The site on this RelE/ParE family toxin, from a type II toxin-antitoxin system of Verrucomicrobiota, poses a problem of mixed chemistry. Its helices interleave hydrophobic side chains with acidic ones, beside a strand with an exposed backbone edge. A binder has to cover the greasy patches without stranding the polar groups among them.

Target sequence: MSWTLHLAPEAVRCIEDQMLWYEEDDQRGGSGLADRWLGKLEEALLKLSLHPERHGFAPENGRWQPHLELRQMRFVPWKSKPGWRLLYVLDEDRKQLTLLQVRHEKRPWLVE

Starting minibinder, 79 residues: MGEYNSVLNKAFLLMMKVLEKHPEGKDLTDSAVDKAILELVKENPEISRAELRFGYVMYKNYVRDEYGMDIDEYLKSLR

Co-folded model of the target and the binder:
């Protein structure tokens, strides 16, 4: 049984910011690349929902909101080196996967 | 589709409904999709623009996976 995906407000903002970043400039890829990026993200999240417990903990675990058991999966939609980190938590009782952040892997780790 | 919460499933269904009304014979442009999303945000304040765009992507991937078509092909075929 797959886990139910929920997007936290912070994850929604991350997605919107990334899409606007592509859309603002055709040299960045434009709206076509934004749509493809989101399509690949959706595919990655569906795969994640099958066995989200199989991915490791994020380096921020125990530091950023230390009561959260923060996990991550690497999202690499292009052949280029930099990807994104999908930061999420699980609620075992509700079988719920909550995406908290979509964070470019070059950005510093989250702090309290 | 069963893997998404109620907000994302609603975004999917709203985008499907509004795009099925797209005029026959006209290509589905990015501008037409953006206009549809702006109208849906007004009618559904609990759903963000980003969530509606995610719902549209869910719809495109559903059509690709179920029918082997891009979304524009599929919508033209509903006539």
């Amino acid at each position: 049984m797959s886990w139910t995906l929920h997007l936290a407000p912070e994850a929604v903002r991350c997605i919107e910011d990334q899409m606007l970043w592509y859309e603002e400039d055709d040299q960045r890829g434009g709206s076509g690349l934004a749509d493809r990026w989101l399509g690949k993200l959706e595919e990655a999240l569906l795969k994640l929902s099958l066995h989200p417990e199989r991915h490791g903990f994020a380096p921020e675990n125990g530091r950023w909101q230390p009561h959260l058991e923060l996990r991550q999966m690497r999202f690499v939609p292009w052949k280029s080196k930099p990807g994104w980190r999908l930061l999420y938590v699980l609620d075992e009782d509700r079988k719920q996967l909550t995406l908290l952040q979509v964070r470019h892997e070059k950005r510093p780790w989250l702090v309290e | 589709m069963g893997e998404y919460n109620s907000v994302l499933n609603k975004a999917f269904l709203l985008m499907m409904k509004v795009l099925e009304k797209h005029p026959e014979g006209k290509d589905l442009t990015d501008s037409a999709v953006d206009k549809a999303i702006l109208e849906l945000v007004k009618e559904n304040p609990e759903i963000s623009r980003a969530e509606l765009r995610f719902g549209y992507v869910m719809y495109k991937n559903y059509v690709r996976d179920e029918y082997g078509m891009d979304i524009d092909e599929y919508l033209k075929s509903l006539r």

All structures and outcomes here were computed, and none was measured in an experiment.

In the starting model, the binder's N-terminal loop ran along the target strand, with E3 and N5 making backbone hydrogen bonds to target L5. Binder helix 3 lay against the target helices, setting F54 among leucines and R53 between target E23 and D35. Every replacement below was on the binder.

## Design 1: E3R/R53L/F54L

The predicted effect of E3R/R53L/F54L on binding was detrimental, so the starting design stayed. The variant could not be placed reliably. It gave up the charge R53 offered target E23 and D35, and the ring F54 laid against target L38, E42 and L45, but neither loss could be separated from the charge reversal in the loop.

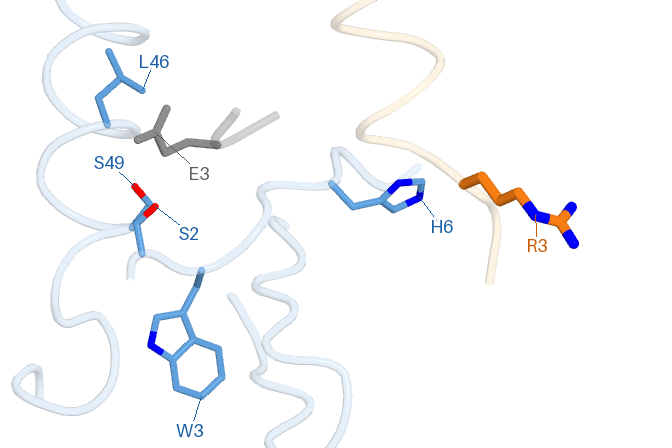
E3R laid onto the earlier pose near target W3, H6 and L46, with the old side chain gray, the new one orange and target residues blue. Here and below, any dashes link polar atoms that lie close in one sampled model; the discussion ignores those that don't recur across predictions.

## Design 2: Y4L/S48A

The Y4L/S48A change seemed to help predicted binding greatly, giving the best design so far. In the loop, L4 kept the tyrosine's contacts with target L5 and L46 but dropped its hydrogen bond to E42. Residue 48 only grazed target V12 either way.

Binder R49 and A50 gained polar contacts with target E16, while R53 and R64 lost salt bridges to target E23 and E43, respectively. A purely nonpolar residue 4 may have suited the target leucines better, though neither replacement was tested alone.

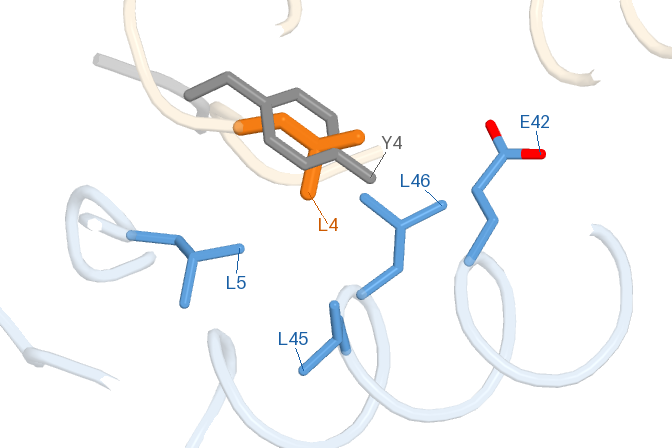
Y4L beside target L5, E42, L45 and L46.

## Design 3: E51W/V57I

With E51W/V57I, predicted affinity fell far below that of design 2, and no dependable pose emerged. On helix 3, E51 had rested against target V12, and V57 against target D35 and L38. Both replacements added bulk, so either may have crowded the facing helices.

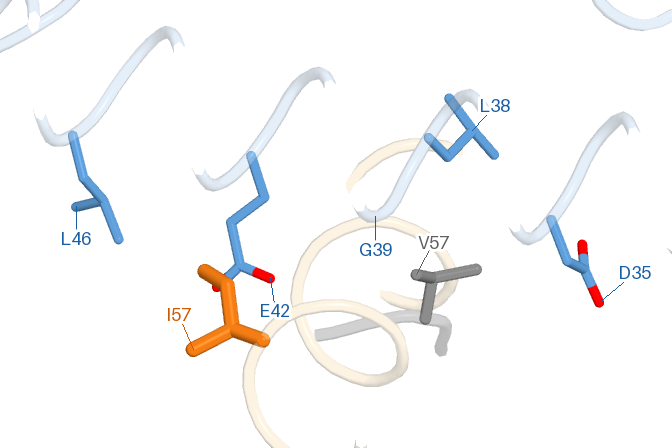
V57I laid onto the earlier pose near target D35, L38, G39 and E42.

## Design 4: L4I/M58Y

The computed effect of L4I/M58Y was strongly detrimental, and the binder's placement became uncertain. L4 had touched target L5 and L46, and M58 on helix 3 had lain against target E42. Beta branching in the loop or a rigid ring in place of flexible methionine could have spoiled the fit.

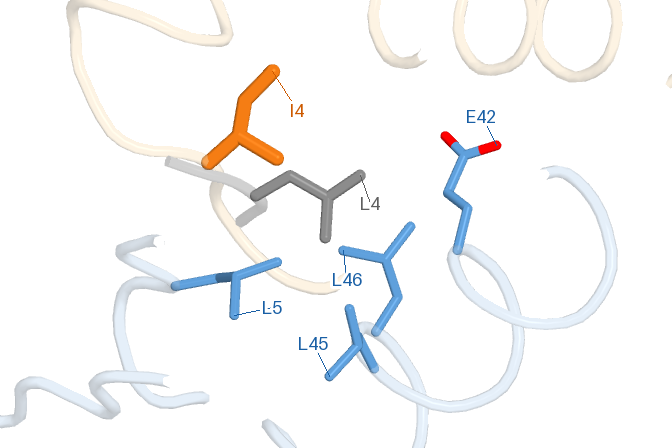
L4I with target L5, E42, L45 and L46.

## Design 5: V7S

The V7S change appeared to help in the predictions, and it joined Y4L/S48A in the best design so far. Neither valine nor serine at this loop position touched the target consistently, so the contacts did not explain the gain.

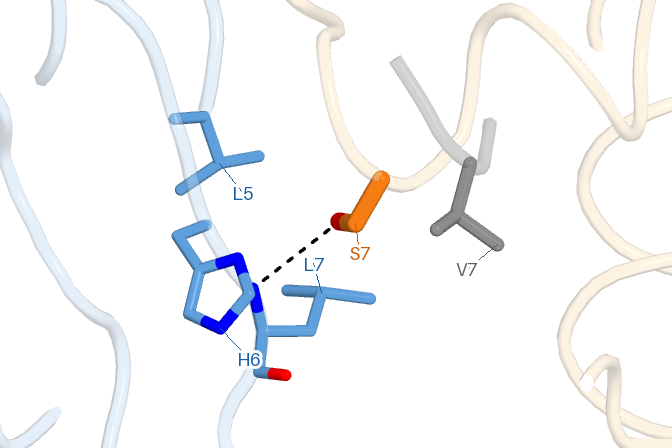
V7S near target L5, H6 and L7.

## Design 6: E3I/R49D

With E3I/R49D, expected affinity decreased sharply relative to design 5, leaving no trustworthy pose. E3 had only brushed the target's N-terminal residues, whereas R49 on helix 3 had formed salt bridges with target E16 and E23. Repulsion between the new aspartate and those glutamates was the likelier cause, although E3I may have contributed.

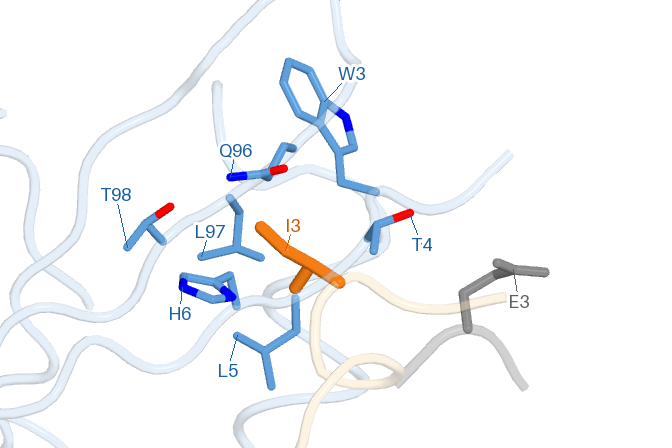
E3I laid onto the earlier pose near target W3, T4, L5 and H6.

## Design 7: A48L

The effect of A48L on modelled binding was severely detrimental. A48, in the loop before helix 3, had made only glancing contact with target V12, yet leucine alone left the complex without a reliable arrangement. Since serine and alanine had both been accommodated, there was probably room only for a small side chain.

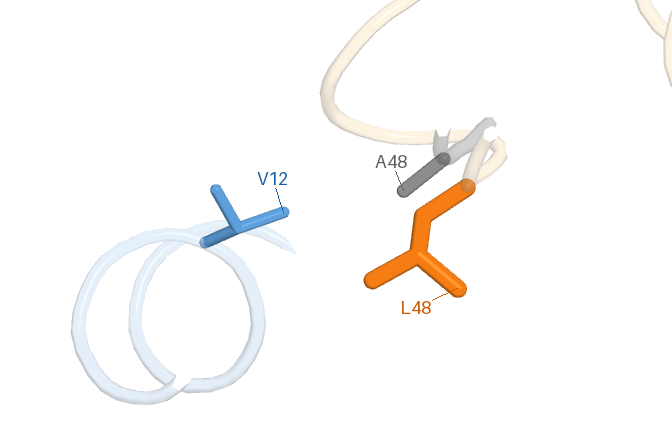
A48L next to target V12.

## Design 8: L4N/S7V

The L4N/S7V change seemed to hurt predicted binding badly. In design 5, L4 had nestled against target L5, E42, L45 and L46. Asparagine left that helix, hydrogen-bonding to target S2 and the L5 backbone instead, which apparently did not repay the lost burial. S7V still made no lasting contact, but it undid the previous gain and likely shared the blame.

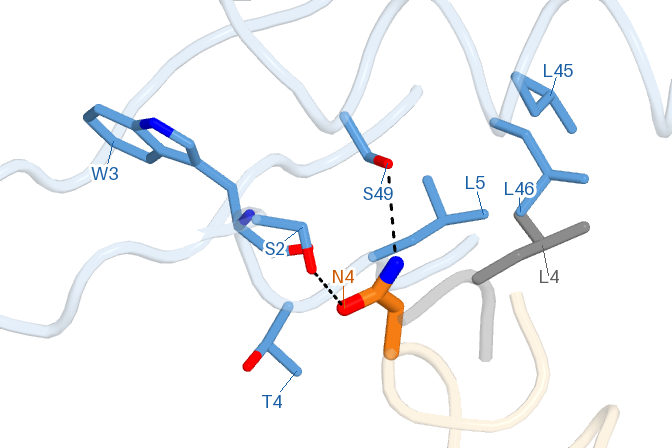
L4N among target S2, T4, L5, L45 and L46.

## Design 9: N5F

With N5F, computed affinity roughly matched that of design 5, which was retained. The loop asparagine had scarcely reached target L5, while phenylalanine lay against target L5, E42, L45 and L46. Binder L4 had already covered that patch, perhaps leaving the ring little to add.

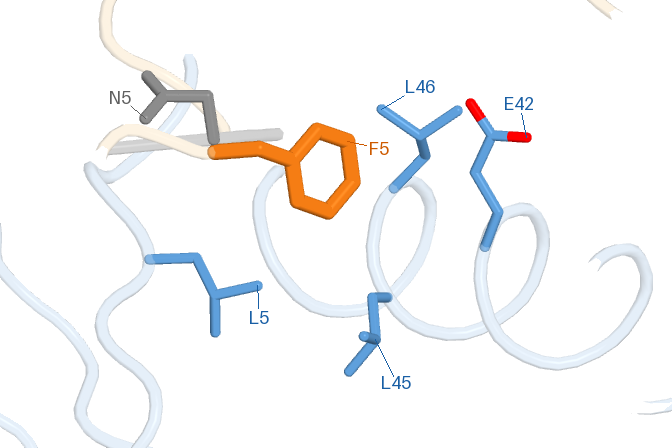
N5F with target L5, E42, L45 and L46.

## Design 10: E3R/S31E/R53Y

The predicted effect of E3R/S31E/R53Y was strongly unfavorable. Y53 preserved the arginine's packing against target M19 and L38 but lost its salt bridge to D35, and binder R49 also let go of target E16. Neither R3 nor E31, on helix 2, held a steady target contact, which pointed tentatively to the lost charge pairs.

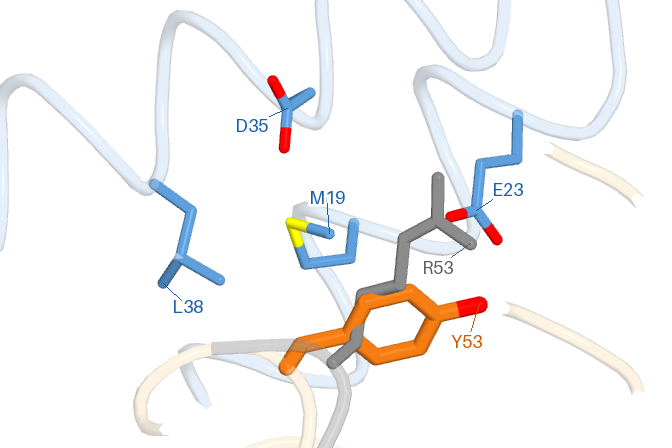
R53Y among target M19, E23, D35 and L38.

## Design 11: L4K/E51Y

The L4K/E51Y change seemed to do great harm in the calculation, and no convincing pose remained. Lysine brought a charge to a position surrounded by target L5, L45 and L46, while tyrosine enlarged the residue facing target V12. Either could have been responsible.

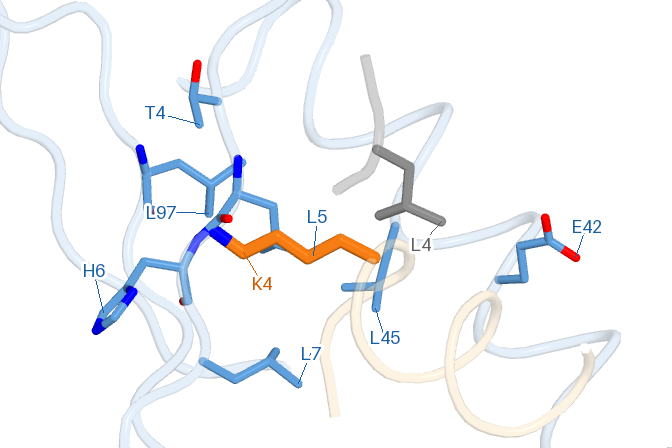
L4K laid onto the earlier pose near target L5, L7, E42 and L45.

## Design 12: R49L

With R49L, predicted affinity dropped far below that of the best design so far, and the binder had no well-defined position. Leucine could not replace the salt bridges to target E16 and E23. This suggested that losing the arginine was damaging even without the repulsion suspected in design 6.

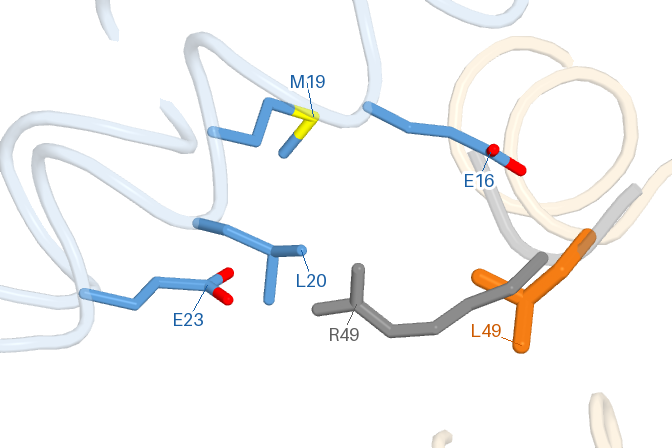
R49L near target E16, M19, L20 and E23.

## Design 13: L4I/R53E/F54L

The modelled effect of L4I/R53E/F54L was heavily detrimental, with no secure pose. R53E put an acid where arginine had paired with target D35, F54L removed the ring covering target L38, L41, E42 and L45, and L4I reshaped the loop's hydrophobic contact. Their individual costs could not be resolved.

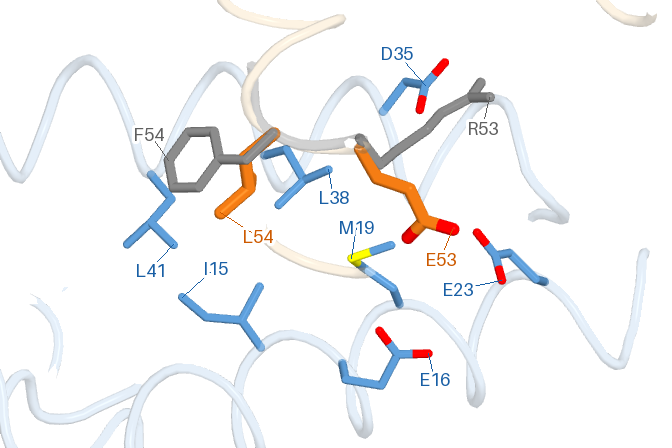
F54L and R53E laid onto the earlier pose near target M19, E23, D35, L38 and L41.

## Design 14: L4F

The L4F change seemed to do little to predicted binding, so design 5 stayed. Phenylalanine kept target L5, E42 and L46 but lost L45, and binder E3 gained a hydrogen bond to target S2. A ring was thus tolerated, hinting that any drawback of the original tyrosine lay in its hydroxyl.

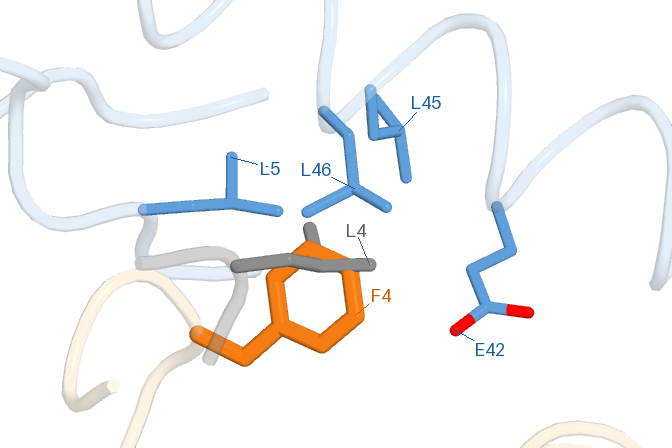
L4F beside target L5, E42, L45 and L46.

## Design 15: R53Y

With R53Y alone, expected affinity decreased steeply, and the pose could not be determined. Arginine had offered both an aliphatic stem to target M19 and L38 and a charged tip to D35, and tyrosine presumably could mimic only the first. This replacement could therefore have accounted for the result of design 10.

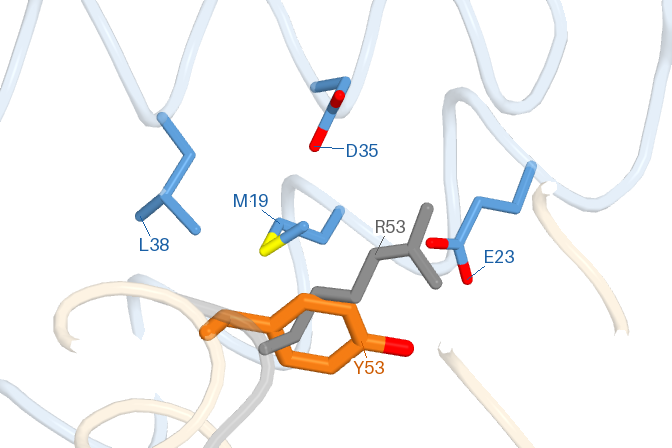
R53Y with target M19, E23, D35 and L38.

## Design 16: E3R/A11P/S31E

The predicted effect of E3R/A11P/S31E was favorable, and all three replacements were kept. R3 only skimmed target L46, while P11 in helix 1 and E31, like their predecessors, made no persistent contact.

The new contacts came along the strand: binder N5 hydrogen-bonded to target T4, and S6 and S7 met target L5 through packing and a backbone hydrogen bond, respectively. Proline may have redirected the preceding loop, but no variant isolated it.

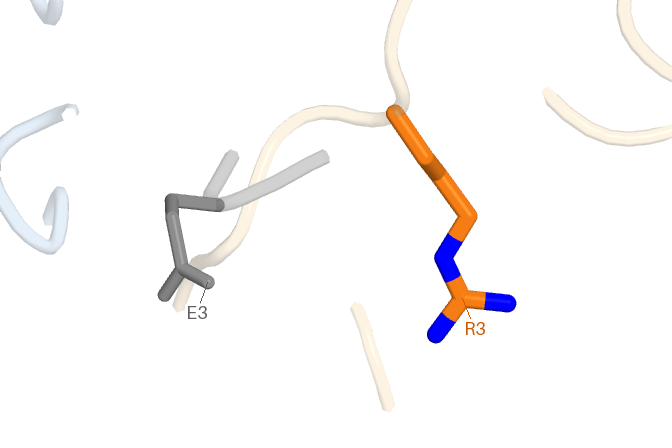
E3R with the old binder laid onto the new pose and no target residue close enough to draw.

## What the predictions favor

Design 16 was the best overall. It carried E3R/Y4L/V7S/A11P/S31E/S48A and ranked far above the start, with a confidently predicted interface.

Final sequence: MGRLNSSLNKPFLLMMKVLEKHPEGKDLTDEAVDKAILELVKENPEIARAELRFGYVMYKNYVRDEYGMDIDEYLKSLR

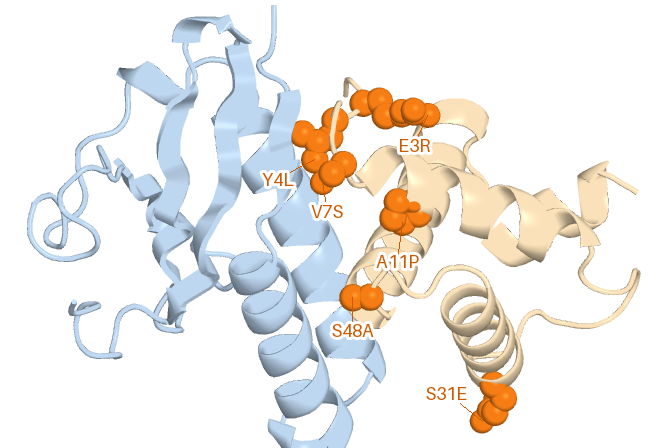
The whole final complex, with the target pale blue, the binder pale orange and side chains that differ from the start as orange spheres.

On binder helix 3, the predictions favored arginines facing the target's acids: R49 for E16 and E23, and R53 for D35, with its stem across target M19 and L38. Binder F54 covered the hydrophobic patch at target L38, L41 and L45, though it was never replaced alone. Around it, binder V57 and K60 met target D35, and binder M58 and N61 met target E42.

In the N-terminal loop, they favored leucine or phenylalanine at position 4, serine at 7, and a backbone paired with target L5. An added ring at position 5 brought no clear benefit.

The clearest things to avoid were losing either arginine and putting bulk at position 48. Polar or beta-branched residues at 4, aromatics at 51 or 58, isoleucine at 57 and leucine at 54 also fared poorly in the predictions, but were tried only alongside other replacements.